Engineer: The target is a PvuRts1 I-like SET and RING associated domain-containing protein from Spiroplasma, possibly just one domain of it. The site spans helix, strands and loops, mixing charged and hydrophobic side chains, and the binder is a nanobody.

Target sequence: MSNSLIHEILKKKEITTDDRITFRTILDVISSLFTDENNISSLTGTYKISENEQVWFPNFVLDKNREKEILNGYATYPSKDLTKIFQVDTHKTTENRIKLSQKQKNLNLVVFGKFFEKEKIGYHFLGVFVFDRFADEDCKVMVYKRISKKCMLR

Starting nanobody: QVQLQESGGGLVQAGDSLRLSCTTSGSSLSNLSVGWFRQAPGEEREFGASISSRGRTKYADSVKGRFTISRDNAKNTVYLQMNSLKAEDTAVYYCAANRFANTDEEDLYAYWGQGTQVTVSS

Structure prediction before any mutation:
Amino acid sequence: MSNSLIHEILKKKEITTDDRITFRTILDVISSLFTDENNISSLTGTYKISENEQVWFPNFVLDKNREKEILNGYATYPSKDLTKIFQVDTHKTTENRIKLSQKQKNLNLVVFGKFFEKEKIGYHFLGVFVFDRFADEDCKVMVYKRISKKCMLR
Amino acid sequence: QVQLQESGGGLVQAGDSLRLSCTTSGSSLSNLSVGWFRQAPGEEREFGASISSRGRTKYADSVKGRFTISRDNAKNTVYLQMNSLKAEDTAVYYCAANRFANTDEEDLYAYWGQGTQVTVSS
């Protein structure tokens, strides 16, 4: 990644989906955007920024493998317009899925999604998402919706 | 591999009924959830109705009570019975299928037909 792109992001203290920056690893995201000049990360636990704000690093299944991975019982992938993220898990009970959704109530997810397609491989900032709803009656598909194309950095 | 073919579209008067068919090939319908989506000119495609492989149904509020989705696995066909048609029902109707869930989320459907035009005149 270009140091000039990261520098401009840090100068404006804001990352947007228009910045078109790609990171190779989770560590690269954290060290570039969530680490102060003393190499101290501002994230705790499972990538928490604050009580109501957390960074999420989903691995997106390849488009060509999507149906296969869904049938195997676990897949994460975005909508075509990148305004939604679908998280499929058929191995959990409906009760456990509902409990998980309740823990995510009022939680903002700052998403850096990993693509595996050759032309866009790596982590991309997709925006800020919230849990929206289940797409199905058995609660196997969680739908997250984008609420912002940008995230303020600290 | 799964192929879908819609039929039964046409021009009707407001208040009329029309039945659309979606015939599947390349896989048994018994393994598929099928949905009907529609797109009016200049509009985004929207959910109409869906039916799971086990026969559970879901309807958009705009068609609930007027449209009925059903399946006949022996004929590999899903039907959309559209009653009390209105001008705002005018659209290209697409059937779509997936192998795991009854859902209104368009992006969860892997297989799509080419669409059939329904025009409701006043």

Analyst: The structures, and the direction of every change in binding, are computed predictions that no measurement has checked. Numbering runs sequentially along each chain, without an antibody scheme. All substitutions are in the binder, and each variant is compared with its parent, the best design so far.

Engineer: What happens with T57D in CDR2 and R99N, E105A and Y111D in CDR3?

Analyst: T57 grazes target E137. R99 forms a salt bridge with target E67 and touches L71, while Y111 hydrogen-bonds to that same glutamate. E105 pairs with target K84 and R133 and rests on F86. Predicted affinity is far lower, and no reliable pose emerges. Removing those salt bridges is a plausible cause, though no substitution is isolated.

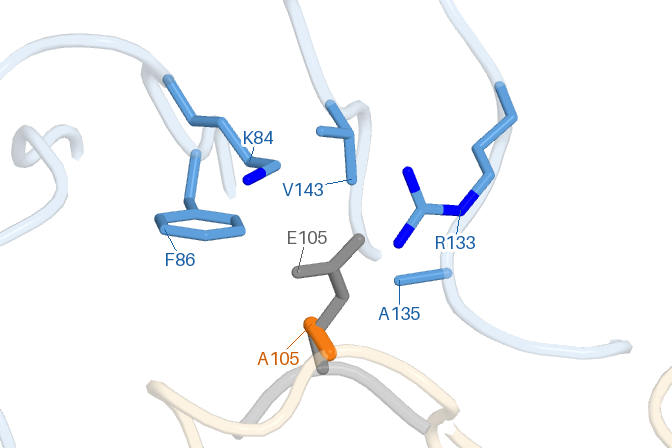
E105A beside target K84, F86 and R133, with the old side chain gray, the new one orange and target residues blue. Only one of the repeated predictions is pictured each time, with dashes for its possible hydrogen bonds; the discussion ignores those that don't recur across predictions.

Engineer: And F100V, T103Y and Y111K, all in CDR3?

Analyst: F100 lies against target I70 and V141, T103 hydrogen-bonds to the target's A135 backbone, and Y111 to its E67. The variant is predicted to bind worse. Y103 contacts target A135, D136 and V141 without the hydrogen bond, while V100 and K111 only skim the helix. The added packing probably cannot repay those losses.

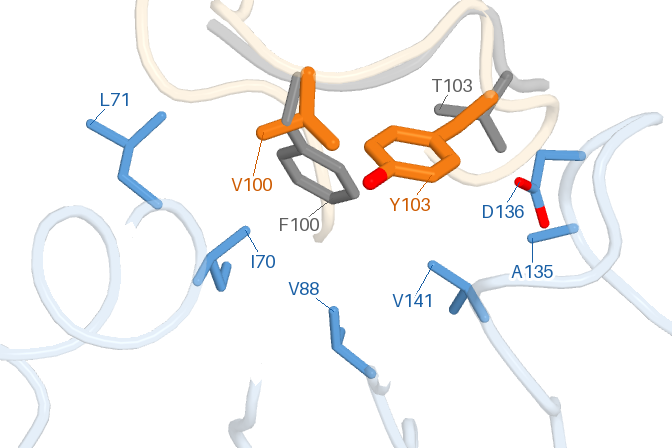
F100V and T103Y with target I70, L71, A135, D136 and V141.

Engineer: What about N102V with D107W?

Analyst: In CDR3, N102 brushes target A135 and D136, and D107 sits against target S79 and F86. Predicted binding falls sharply. There is no dependable pose to inspect, but tryptophan may be too bulky for the aspartate's space.

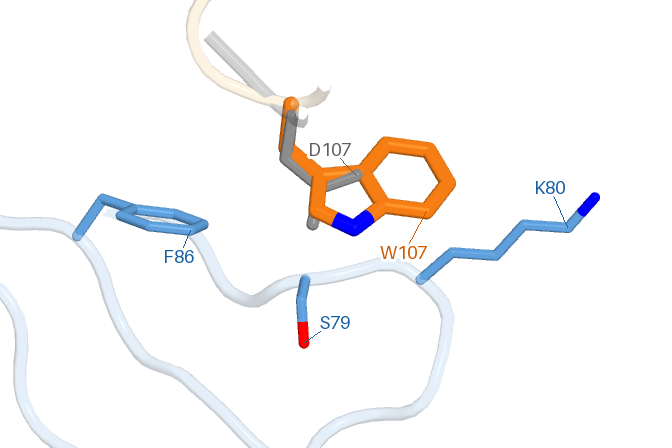
D107W with target S79, K80 and F86.

Engineer: How do R99F, T103G, D104E and Y111R fare?

Analyst: R99 and Y111 hold target E67, T103 bonds to the target backbone, and D104 pairs with target R133. Predicted affinity is lower. F99 keeps only target L71, R111 takes over the salt bridge, and G103 and E104 make no lasting contact. Glutamate keeps the charge at 104, so side-chain length or loop shape may matter too.

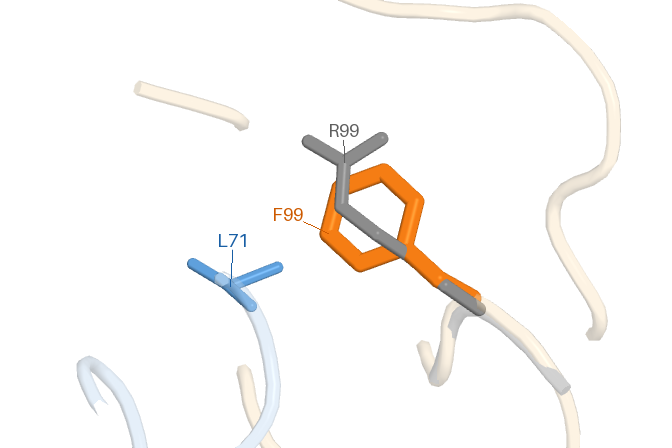
R99F near target L71, with the old binder laid onto the new pose.

Engineer: Suppose the substitutions are R99V, T103S and D107E.

Analyst: The original residues meet the target at E67 and L71, at A135, and at S79 and F86, respectively. This variant is predicted to bind much worse. E107 adds hydrogen bonds to target Y77 and K80, but S103 hardly reaches the target, V99 retains only L71, and binder Y111 loses its hydrogen bond. Giving up both polar links to target E67 likely contributes.

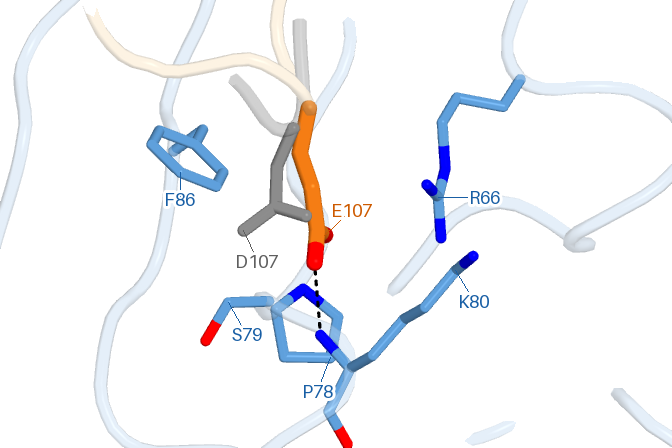
D107E with target S79, K80 and F86.

Engineer: What do N102Q, L108I and Y111P do?

Analyst: N102 is peripheral, L108 nestles among target Y77, F86 and V141, and Y111 bonds to target E67. Predicted affinity drops. I108 reaches only target F86, Q102 has no stable partner, and P111 cannot supply the hydrogen bond. Binder R56 and T103 also lose links to target D138 and A135. Isoleucine's earlier branching or proline's rigidity may reshape CDR3.

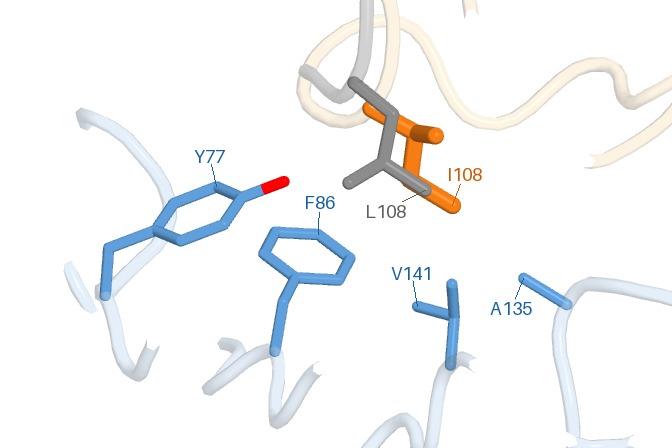
L108I with target Y77, F86 and V141.

Engineer: Turning to CDR2, what of R56D and K58W?

Analyst: R56 forms salt bridges with target E137 and D138, while K58 sits near the like-charged target R133. The pair is predicted to bind worse. W58 leans on target D136, but D56 disengages, presumably because an acidic side chain suits this acidic loop poorly.

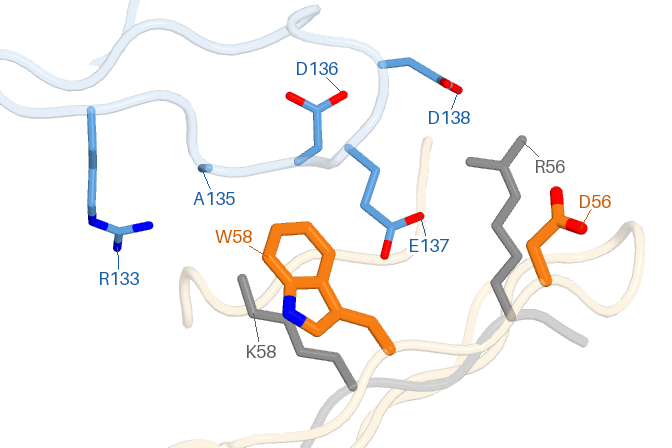
K58W and R56D with target R133, D136, E137 and D138.

Engineer: And K58V, D104F, E105W and D107T together?

Analyst: K58 lies near target R133, which pairs with both D104 and E105. E105 also engages target K84, and D107 touches target S79 and F86. Predicted affinity is much lower, with no trustworthy pose. The target's basic patch probably needs the carboxylates that these aromatic rings replace.

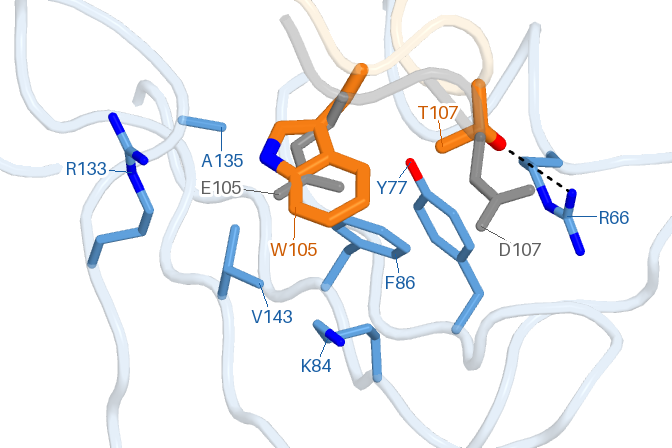
E105W and D107T with target Y77, K84, F86 and R133.

Engineer: What comes of F100W with Y111R?

Analyst: F100 covers target I70 and V141, and Y111 bonds to target E67. The variant is predicted to bind far worse. W100 adds target V88, and R111 forms a salt bridge to target E67 while binder R99 loses its own. The arginines may compete, or tryptophan may crowd the loop, but the contacts don't explain so large a drop.

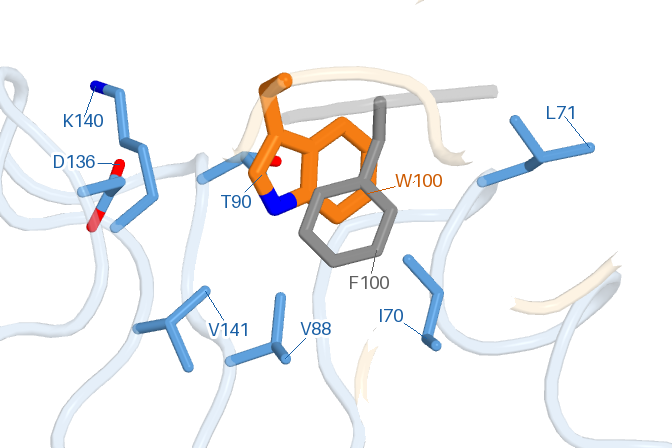
F100W with target I70, V88 and V141.

Engineer: How about N102H, E105Q, L108I and Y111K?

Analyst: N102 grazes the target's acidic loop, E105 pairs with its K84 and R133, L108 meets its hydrophobic strand residues, and Y111 its E67. Predicted affinity falls steeply, and the binder cannot be placed reliably. Glutamine has glutamate's shape without its charge. Every variant so far that replaces E105 ends this way, suggesting the charge matters, though each carries other substitutions.

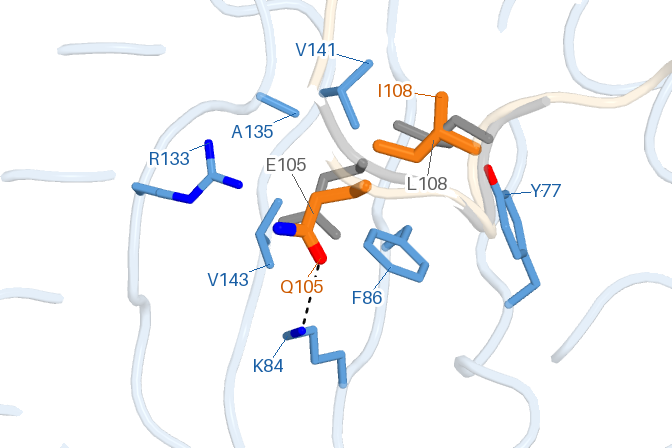
E105Q and L108I with target Y77, K84, F86 and R133.

Engineer: What about N31R in CDR1, with S53R, R54S and K58R in CDR2?

Analyst: N31, S53 and R54 have no lasting contacts, and K58 is near target R133. Predicted affinity is essentially unchanged, so the starting design remains the parent. R58 keeps a positive charge beside that arginine and the others stay unengaged, which likely explains the indifference.

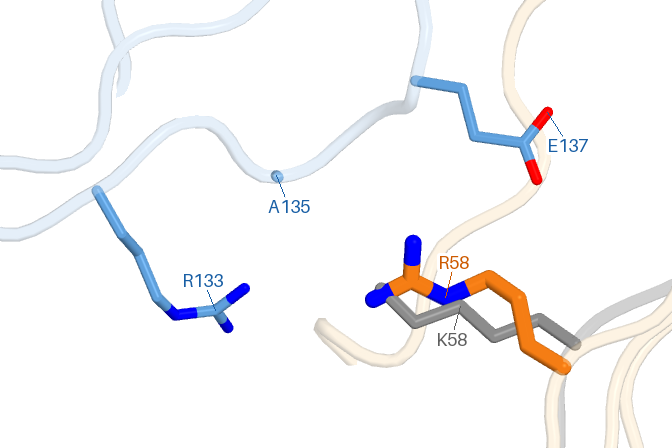
K58R with target R133, A135 and E137.

Engineer: And S28A in CDR1 with A110P in CDR3?

Analyst: Neither original residue touches the target consistently. This variant is predicted to bind better and becomes the parent. A28 stays clear and P110 merely brushes target E67, so contacts don't explain the gain. Proline might steady CDR3, but its effect is not separated from that of S28A.

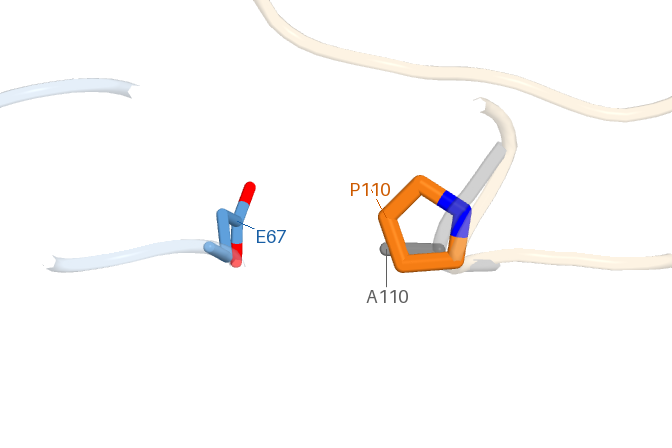
A110P beside target E67.

Engineer: On that parent, what do T103P, D104P and Y111N give?

Analyst: T103 bonds to the target's A135 backbone, D104 to its R133, and Y111 to its E67. Predicted affinity is far lower. N111 preserves a hydrogen bond, but the prolines lose both polar links, and binder R99 loses its salt bridge. Consecutive prolines probably distort the loop as well as removing its bonding groups.

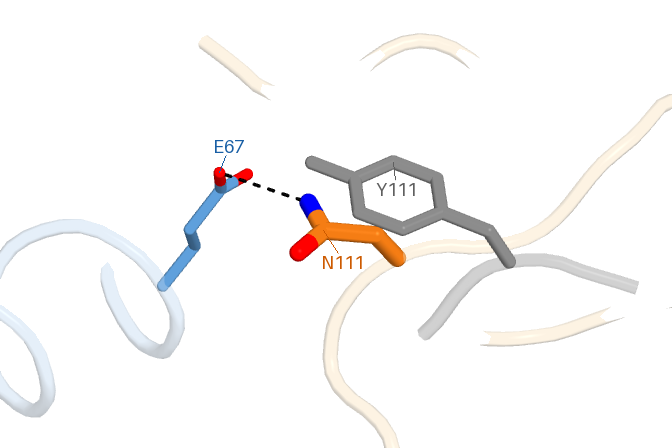
Y111N beside target E67.

Engineer: What happens with K58R, F100L and A101F?

Analyst: K58 neighbors target R133. F100 touches target I70 and V141, with a backbone hydrogen bond to K140, and A101 touches target D136. Predicted affinity is higher, and all three substitutions carry forward. F101 spreads across target I70, V88, T90, D136 and V141, while L100 lies on target I70 and L71. R58 skims the acidic loop, and binder N102 and D107 gain hydrogen bonds to target E137 and Y77. The new ring's coverage of hydrophobic surface is a likely contributor, though it is not isolated.

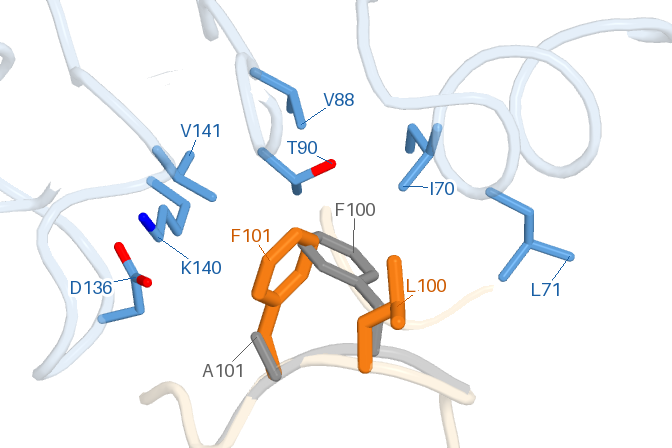
A101F and F100L with target I70, L71, V88, T90, D136 and V141.

Engineer: How do L29I, S53R, R54S and L100F compare?

Analyst: L29, in CDR1, and S53 lack stable contacts, R54 grazes target E137 and D138, and L100 rests on target I70 and L71. The variant is predicted to bind better, making it the parent. The restored F100 adds target E67, and binder L108 gains packing against target Y77 and F86, though R99, F101 and D107 each shed a contact. I29, R53 and S54 are unengaged. Phenylalanine may cover the helix more fully, but the other substitutions could act indirectly.

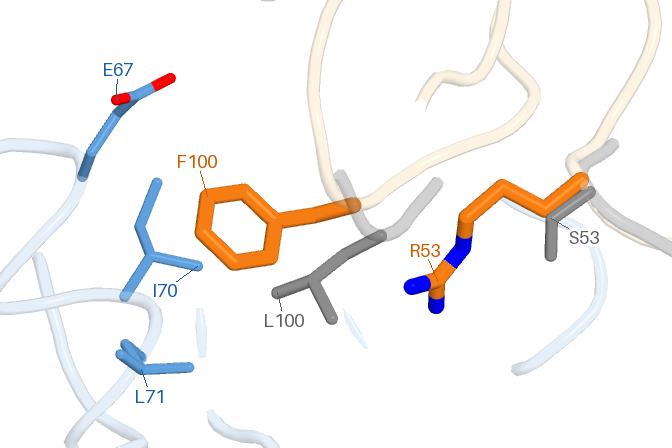
L100F and S53R, shown with target E67, I70 and L71.

Engineer: And A28P, L32F, F100I and P110D?

Analyst: A28 and L32, in CDR1, have no regular target partners. F100 lies along target E67, I70 and L71, and P110 brushes that glutamate. Predicted affinity is much lower, so the parent stays. P28 and F32 remain unengaged, I100 loses target E67, and D110 brings a negative charge close to it. Repulsion and a looser CDR3 may both contribute.

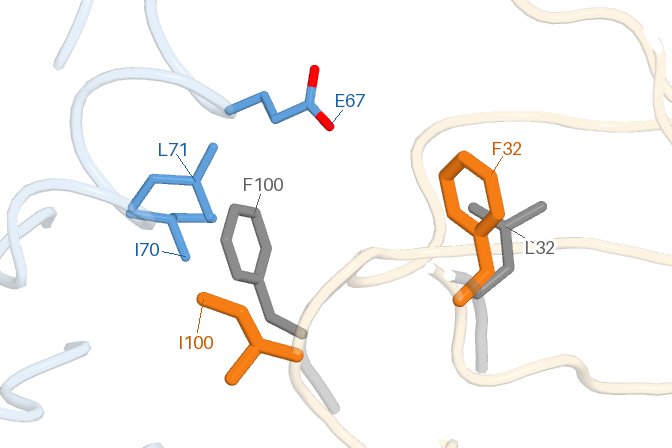
F100I and L32F, shown with target E67, I70 and L71.

Engineer: Which design is best overall?

Analyst: The one carrying S28A, L29I, S53R, R54S, K58R, A101F and A110P, with position 100 back at phenylalanine. It is predicted to bind far better than the start, and its interface is modelled with confidence.

Final sequence: QVQLQESGGGLVQAGDSLRLSCTTSGSAISNLSVGWFRQAPGEEREFGASISRSGRTRYADSVKGRFTISRDNAKNTVYLQMNSLKAEDTAVYYCAANRFFNTDEEDLYPYWGQGTQVTVSS

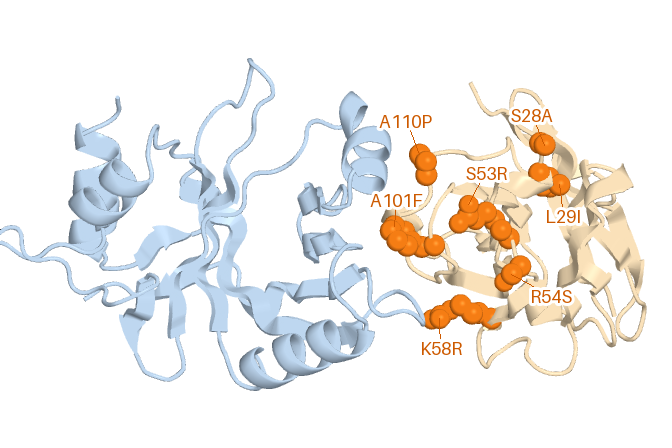
The whole final complex, with the target pale blue, the binder pale orange and side chains that differ from the start as orange spheres.

Engineer: So what does this target want from a binder?

Analyst: The predictions favor matched charges around a hydrophobic center, supplied mostly by CDR3. That means acidic D104 and E105 facing the target's K84 and R133 patch, R99 and a hydrogen-bonding Y111 at target E67, and CDR2's R56 at target E137 and D138. Between them, phenylalanines at binder 100 and 101 cover the helix and neighboring strands, and L108 fits target Y77, F86 and V141. Compact, polar T103 and D107 bond to the target backbone, and P110 may support the loop.

The predictions disfavor removing those charges, placing acids at binder 56 or 110, putting tryptophan or beta-branched residues at 100, enlarging 107, and introducing prolines at 103 and 104. Because the substitutions come in groups, each single-position preference remains an inference.